Nanobody mutants against a Thiofilum diphosphokinase

The target is 2-amino-4-hydroxy-6-hydroxymethyldihydropteridine diphosphokinase from Thiofilum.

Target sequence: MDENVERHLVYIGLGSNLGDSVTILRSALATLRSHSAIDTLRVSRLYRSKPIGPQNQPDYWNAVASFYTTLTPEVVLALLLAIEKQQGRERESSVRWGARTLDLDILLYEQCIMSTATLTIPHPYLTARAFVVYPLLDLDPKLVLPTGEALTNYLPSLQEQASTLEISAFTL

Starting nanobody, numbered sequentially along the chain: EVKLVESGGGLVQPGGSLRLSCAASGSTFLAKYMGWYRQTPGKQRDLVADILITGDPDYGDSVKGRFTISRDNTKNTVYLQMNSLKPEDTAVYYCYGRLPRFGDYWGQGTQVTVSS

All structures and binding changes here are computed predictions, with nothing measured in the lab.

Histidine in place of Arg101, in the binder's CDR3, appears to have no effect on predicted binding. The arginine lies against target Gly13, Leu14, Gly15, Tyr60 and Phe131 and forms a salt bridge with Asp105. Histidine keeps the Phe131 contact and hydrogen bonds to target Asn62, while binder Phe102 gains a backbone hydrogen bond with target Gly53. Arginine therefore seems replaceable here. The starting design remains the reference, the design on which the next mutant is built.

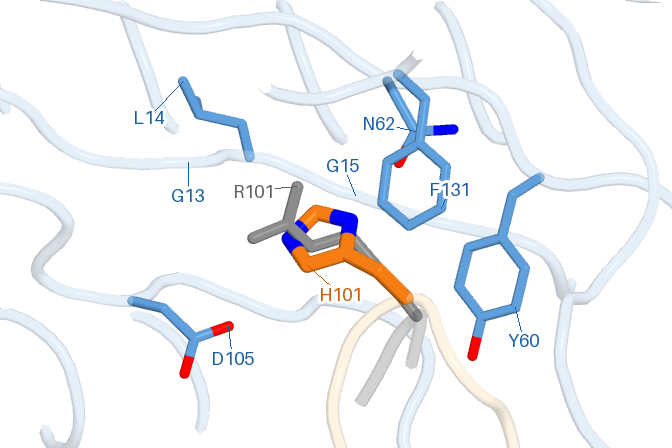
Histidine (new, orange) in place of Arg101 (old, gray), with target residues in blue, including Tyr60, Asn62, Asp105 and Phe131. Each close-up shows one of several predicted models, with close polar atoms joined by dashes; the text counts only contacts that most of the models share.

Against the reference, glycine in place of Phe102 in CDR3 likely loses on predicted binding, and by a wide margin. The phenyl ring sits among target His123, Tyr125, Arg129, Phe131 and Val132. With glycine, the binder cannot be placed reliably, so there are no new contacts to interpret. The ring probably anchors the loop in this largely aromatic patch, and it stays.

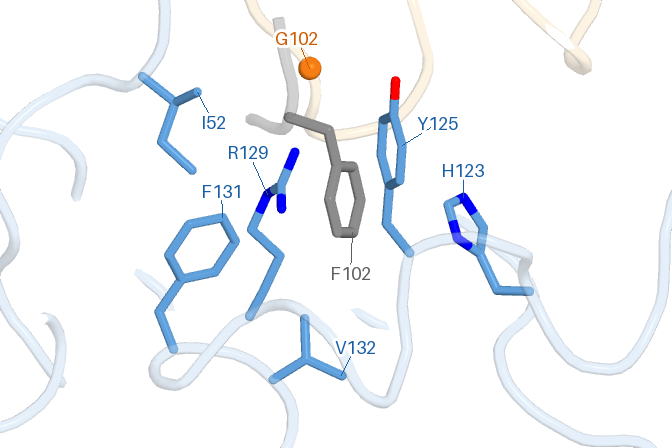
Glycine in place of Phe102, with target Ile52, His123, Tyr125, Arg129, Phe131 and Val132.

The mutant with aspartate in place of Tyr33 in CDR1 should, by prediction, bind about as well as the reference. Tyrosine hydrogen bonds to target Glu84 and rests against Arg100, whereas aspartate forms a salt bridge with that arginine. The binder shifts: its Lys32 and Arg101 gain salt bridges to target Asp103, and its Asp50 and Asp58 lose theirs to target Arg89. Gains and losses may cancel, and the swap is not kept.

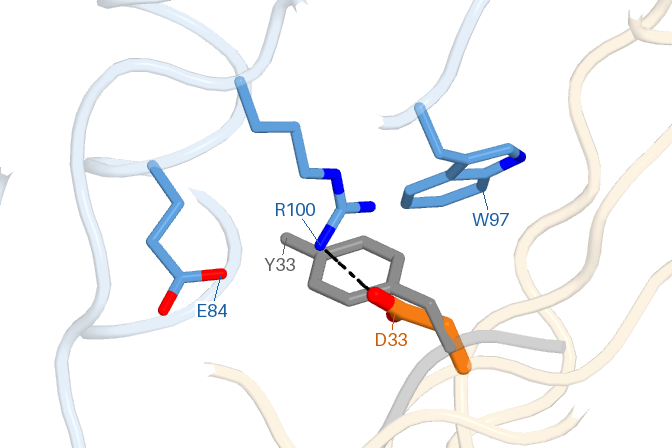
Aspartate in place of Tyr33, with target Glu84, Trp97 and Arg100.

Serine in place of Leu52 in CDR2 strengthens modelled binding. Leucine presses against target Leu81, which serine only grazes, so the local contact does not explain the gain. Elsewhere, binder Lys32, Arg98 and Asp104 settle against target Glu84, Arg100 and Arg96, respectively, although CDR3 gives up packing against target Asp103 and Tyr60. A smaller side chain may let the surrounding surface seat better. This mutant becomes the reference.

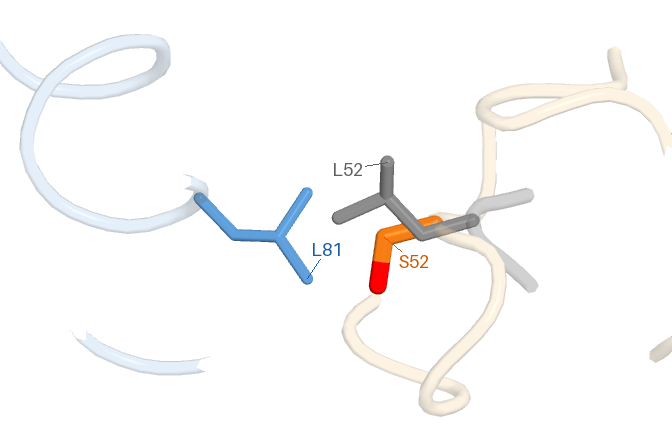
Serine in place of Leu52, beside target Leu81.

With the reference as the baseline, phenylalanine in place of Asp56 in CDR2 lowers predicted affinity. Aspartate forms a salt bridge with target Lys85, while the uncharged ring hardly reaches it. The binder moves, and its Lys32 no longer lies against target Leu81 and Glu84. The likely cost is a charge pair given up with little in return, so Asp56 stays.

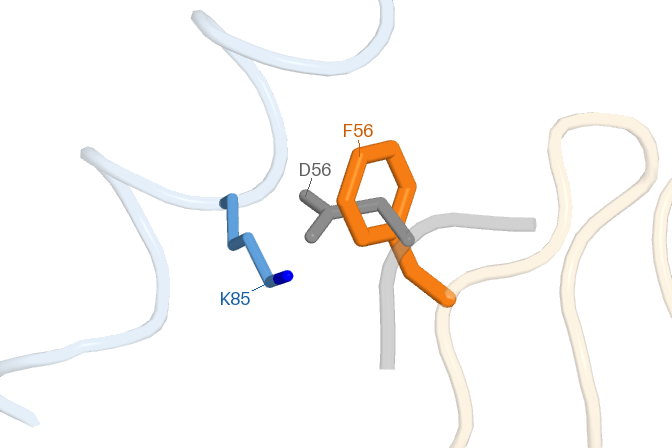
Phenylalanine in place of Asp56, beside target Lys85.

Lysine in place of Asp50 in CDR2 appears to impair computed binding. Aspartate pairs with target Arg89 and Arg100. Lysine finds a salt bridge with target Glu92 instead, but the binder shifts and its Tyr33 and Tyr37 lose packing against target Arg100 and Arg96. The new pair apparently cannot repay a charge reversal beside these arginines. The swap is dropped.

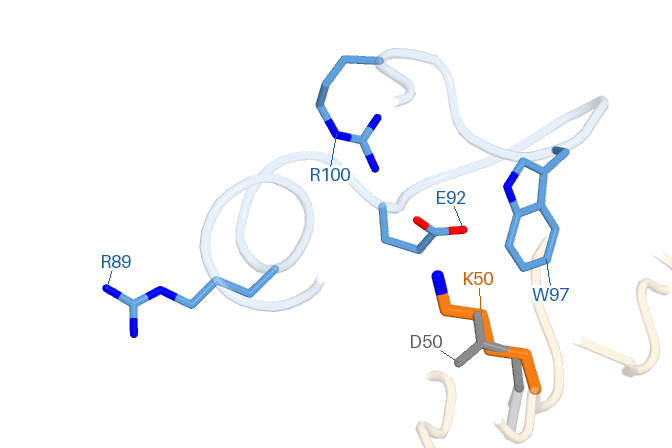
Lysine in place of Asp50, with target Arg89, Glu92, Trp97 and Arg100.

Against the reference, glutamate in place of Asp104 in CDR3 likely ties on predicted binding. Both residues hydrogen bond through their backbone to target Gln57, but the longer glutamate loses the aspartate's packing and salt bridge with target Arg96. The tie suggests that this salt bridge contributes little on its own. The reference is unchanged.

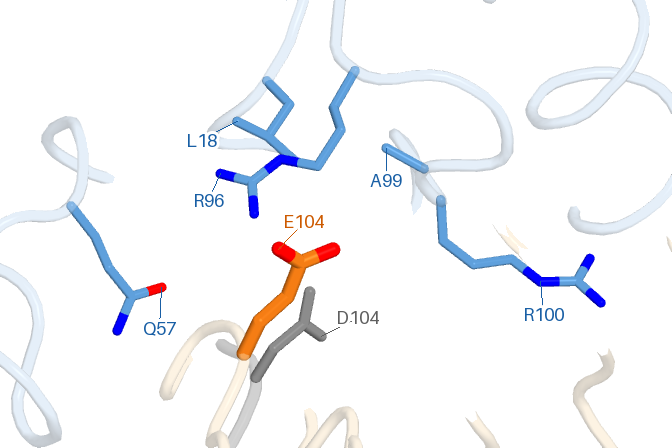
Glutamate in place of Asp104, with target residues including Gln57 and Arg96.

The mutant with asparagine in place of Tyr33 in CDR1 is expected to bind less tightly than the reference. Tyrosine's hydrogen bond to target Glu84 and its packing against Glu84 and Arg100 give way to a hydrogen bond with Arg100, and the binder repositions. A neutral amide may compensate for the ring less well than aspartate does, although aspartate was tried on an earlier reference. Tyr33 stays.

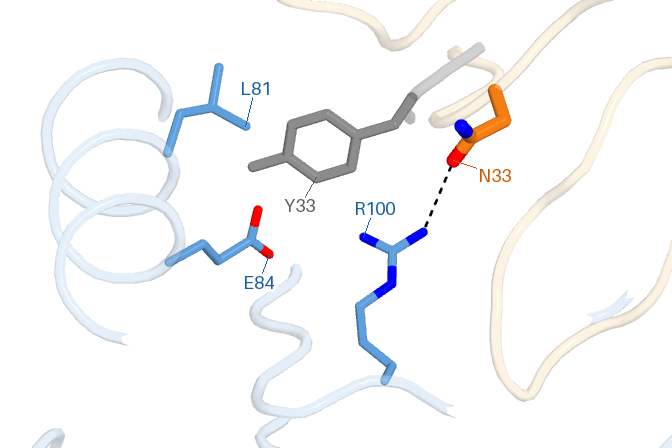
Asparagine in place of Tyr33, with target Leu81, Glu84 and Arg100.

Arginine in place of Tyr33 greatly weakens modelled binding. The tyrosine's contacts with target Glu84 disappear, and a positive charge now sits close to target Arg100. Binder Lys32 also loses its packing against target Leu81 and Glu84. Repulsion added to the loss of the ring plausibly accounts for the size of the drop, and the swap is discarded.

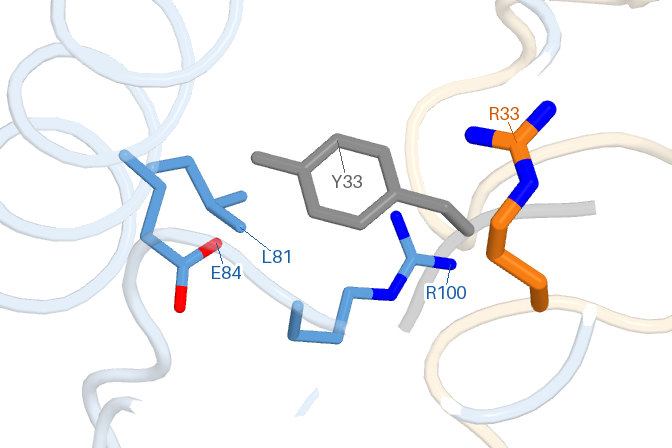
Arginine in place of Tyr33, with target Leu81, Glu84 and Arg100.

With the reference as the baseline, glutamate in place of Asp58 in CDR2 keeps predicted affinity about level. The salt bridge with target Arg89 survives, and the longer side chain also pairs with target Arg100 and leans on Lys85. These extra contacts bring no clear benefit, so either acid seems to serve. The reference keeps Asp58.

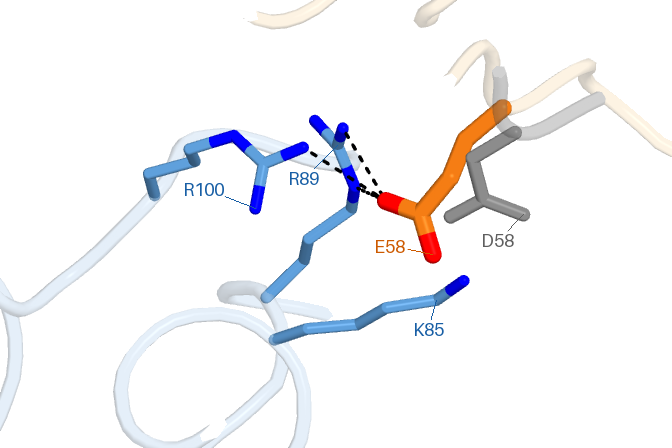
Glutamate in place of Asp58, with target Lys85, Arg89 and Arg100.

Glutamate in place of Pro57 in CDR2 appears to impair predicted binding. Each residue only brushes target Lys85, so direct contacts do not explain the result. Farther away, binder Arg101 loses a hydrogen bond to the backbone of target Gly13, and binder Asp104 loses packing against target Arg96. Proline may help by holding the local backbone in shape, and it stays.

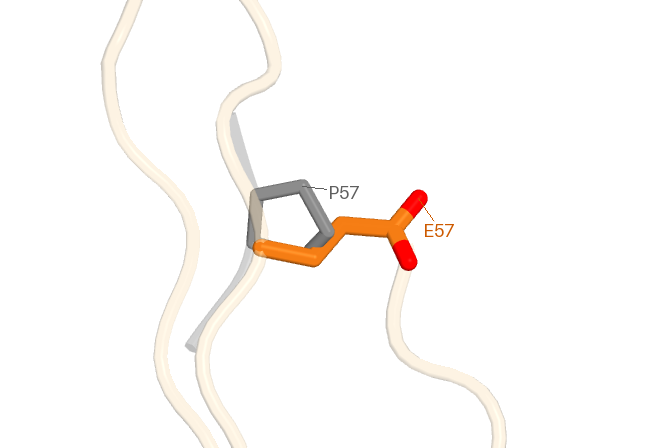
Glutamate in place of Pro57, with no target residue near enough to be drawn.

Against the reference, glycine in place of Pro100 in CDR3 likely wins on computed binding. Proline rests on target Asp105, while glycine makes only glancing contact with target Tyr60 and Asp103. Its neighbours gain packing, binder Arg101 against target Tyr60 and binder Phe102 against target His123 and Phe131, though some framework contacts with target Trp97 and Ala99 go. A more flexible backbone may let the loop fit more closely. This mutant, carrying Ser52 and Gly100, becomes the reference.

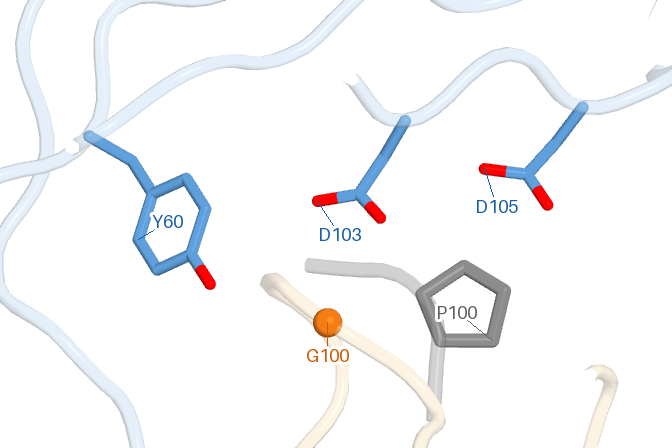
Glycine in place of Pro100, with target Tyr60, Asp103 and Asp105.

The mutant with phenylalanine in place of Arg98 in CDR3 is expected to bind less tightly than the reference. Arginine forms a salt bridge with target Asp103, whereas the ring lies against target Gly98 and Arg100. Binder Arg101 picks up salt bridges to target Asp103 and Asp105, but binder Asp50 loses its pairing with target Arg89. Positive charge seems more useful than aromatic bulk at this position, and Arg98 stays.

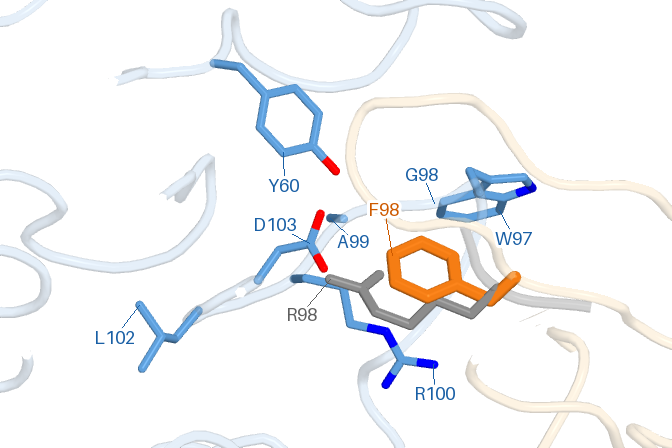
Phenylalanine in place of Arg98, with target residues including Gly98, Arg100 and Asp103.

Isoleucine in place of Arg101 in CDR3 strengthens predicted binding. In the reference, arginine contacts target Gly13, Tyr60 and Phe131 and hydrogen bonds to Asn62 and the Leu14 backbone. Isoleucine fits against target Gly13, Leu14, Asp103, Asp105 and Phe131, and its own backbone hydrogen bonds to Asp105. Binder framework residues Gln44, Arg45 and Leu47 also regain contacts with target Trp97. A compact, branched hydrophobic group may suit this pocket better than arginine or histidine. Ile101 joins Ser52 and Gly100 in the reference.

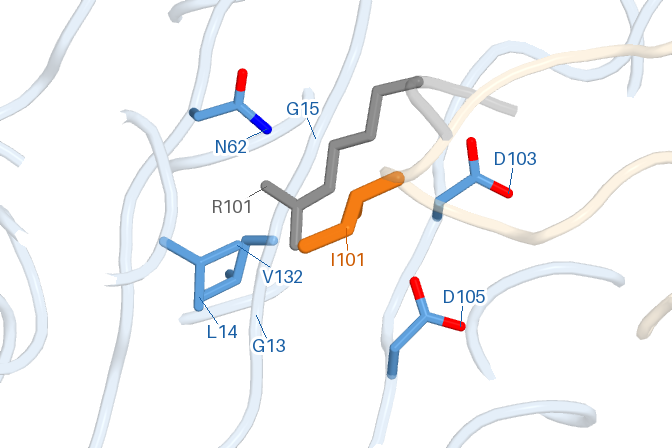
Isoleucine in place of Arg101, with target residues including Gly13, Leu14, Asn62, Asp103 and Asp105.

With the reference as the baseline, valine in place of Ile53 in CDR2 leaves computed affinity about where it is. Both side chains rest against target Thr118, so the extra carbon of isoleucine seems to add little. The swap is not carried forward.

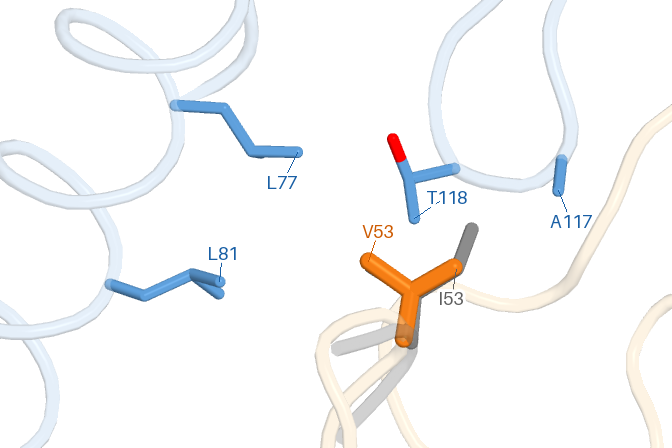
Valine in place of Ile53, with target Leu77, Leu81, Ala117 and Thr118.

Glycine in place of Tyr33 in CDR1 appears to impair modelled binding severely. Here tyrosine lies against target Leu81, Glu84 and Arg100 and hydrogen bonds to Glu84, while glycine makes no lasting contact. Some framework contacts with target Arg96 and Trp97 are lost too, although binder Trp106 gains one with Trp97. Removing the side chain probably leaves a gap with no charge pair to compensate. Tyr33 stays.

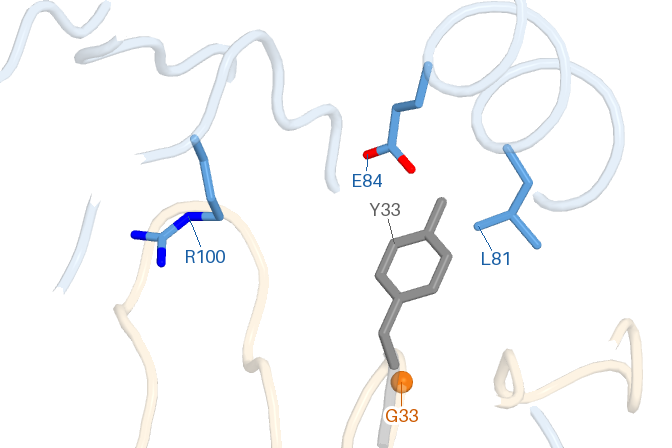
Glycine in place of Tyr33, with target Leu81, Glu84 and Arg100.

Against the reference, proline in place of Asp104 in CDR3 likely loses on predicted binding. The salt bridge with target Arg96 goes, and proline has no consistent partner on the target. Glutamate loses that same bridge without penalty, so the cause may instead be proline's constrained backbone, its missing amide hydrogen or the removal of negative charge. The swap is dropped.

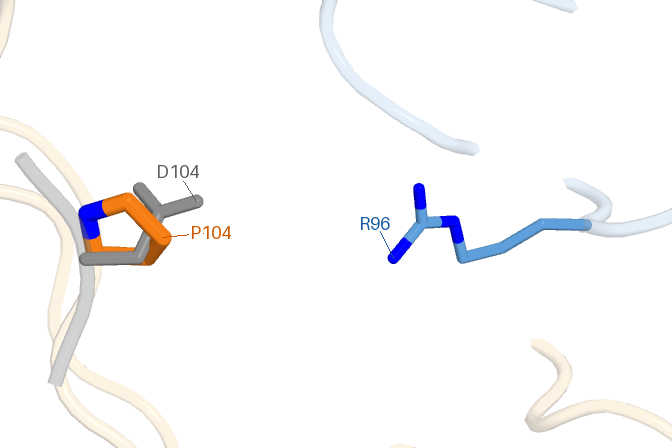
Proline in place of Asp104, beside target Arg96.

The mutant with lysine in place of Arg98 in CDR3 should, by prediction, bind about as well as the reference. Arginine pairs with target Asp103 and touches Arg100, but also sits near the like charge of target Arg96. Lysine keeps the salt bridge and lies against Asp103 itself. Together with the phenylalanine mutant, this suggests that the charge matters more than the group carrying it. The reference keeps Arg98.

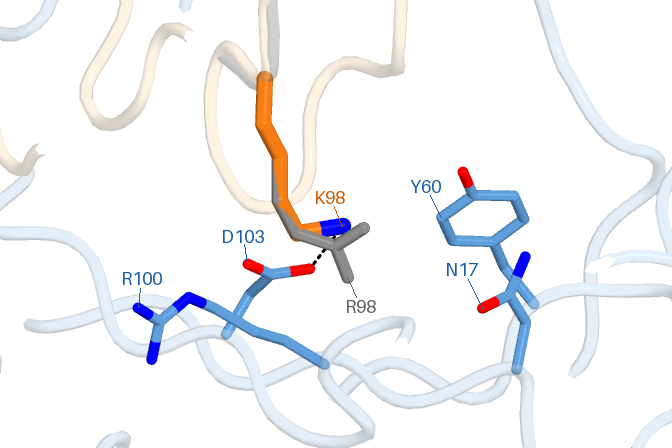
Lysine in place of Arg98, with target Asn17, Tyr60, Arg100 and Asp103.

The best design overall carries serine in place of Leu52, glycine in place of Pro100 and isoleucine in place of Arg101. It is predicted to bind far better than the starting nanobody, and its interface is modelled with confidence.

Final nanobody: EVKLVESGGGLVQPGGSLRLSCAASGSTFLAKYMGWYRQTPGKQRDLVADISITGDPDYGDSVKGRFTISRDNTKNTVYLQMNSLKPEDTAVYYCYGRLGIFGDYWGQGTQVTVSS

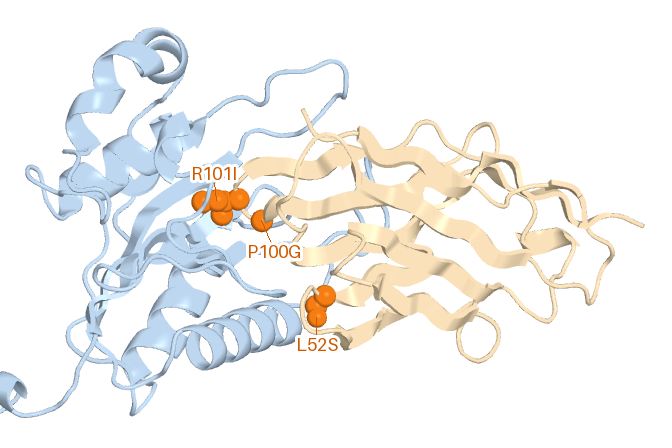
The final complex, with the target pale blue, the binder pale orange and the side chains that differ from the start as orange spheres.

The predictions favor a binder anchored by aromatic side chains at positions 102 and 33. Binder Phe102 sits among target Leu107, His123, Tyr125, Arg129, Phe131 and Val132, and binder Tyr33 spans target Leu81, Glu84 and Arg100. Of the replacements tried at position 33, only aspartate holds level, perhaps because it pairs with that arginine.

Around these anchors, the predictions favor matching charges: acids at binder positions 50, 56 and 58 facing target Lys85, Arg89 and Arg100, and arginine or lysine at binder position 98 facing target Asp103. Binder Lys32 pairs with target Glu84, Asp103 and Asp105, and the framework holds target Arg96 and Trp97, but no mutant tests those binder positions directly.

The predicted gains seem to come from fit, with a small serine at binder position 52, a flexible glycine at 100 and a branched hydrophobic isoleucine at 101. Either isoleucine or valine serves at 53. The swaps to avoid, by prediction, are glycine at either aromatic anchor, asparagine at 33, a positive charge at 33 or 50, phenylalanine in place of the charged residues at 56 or 98, glutamate in place of Pro57, and proline at 104.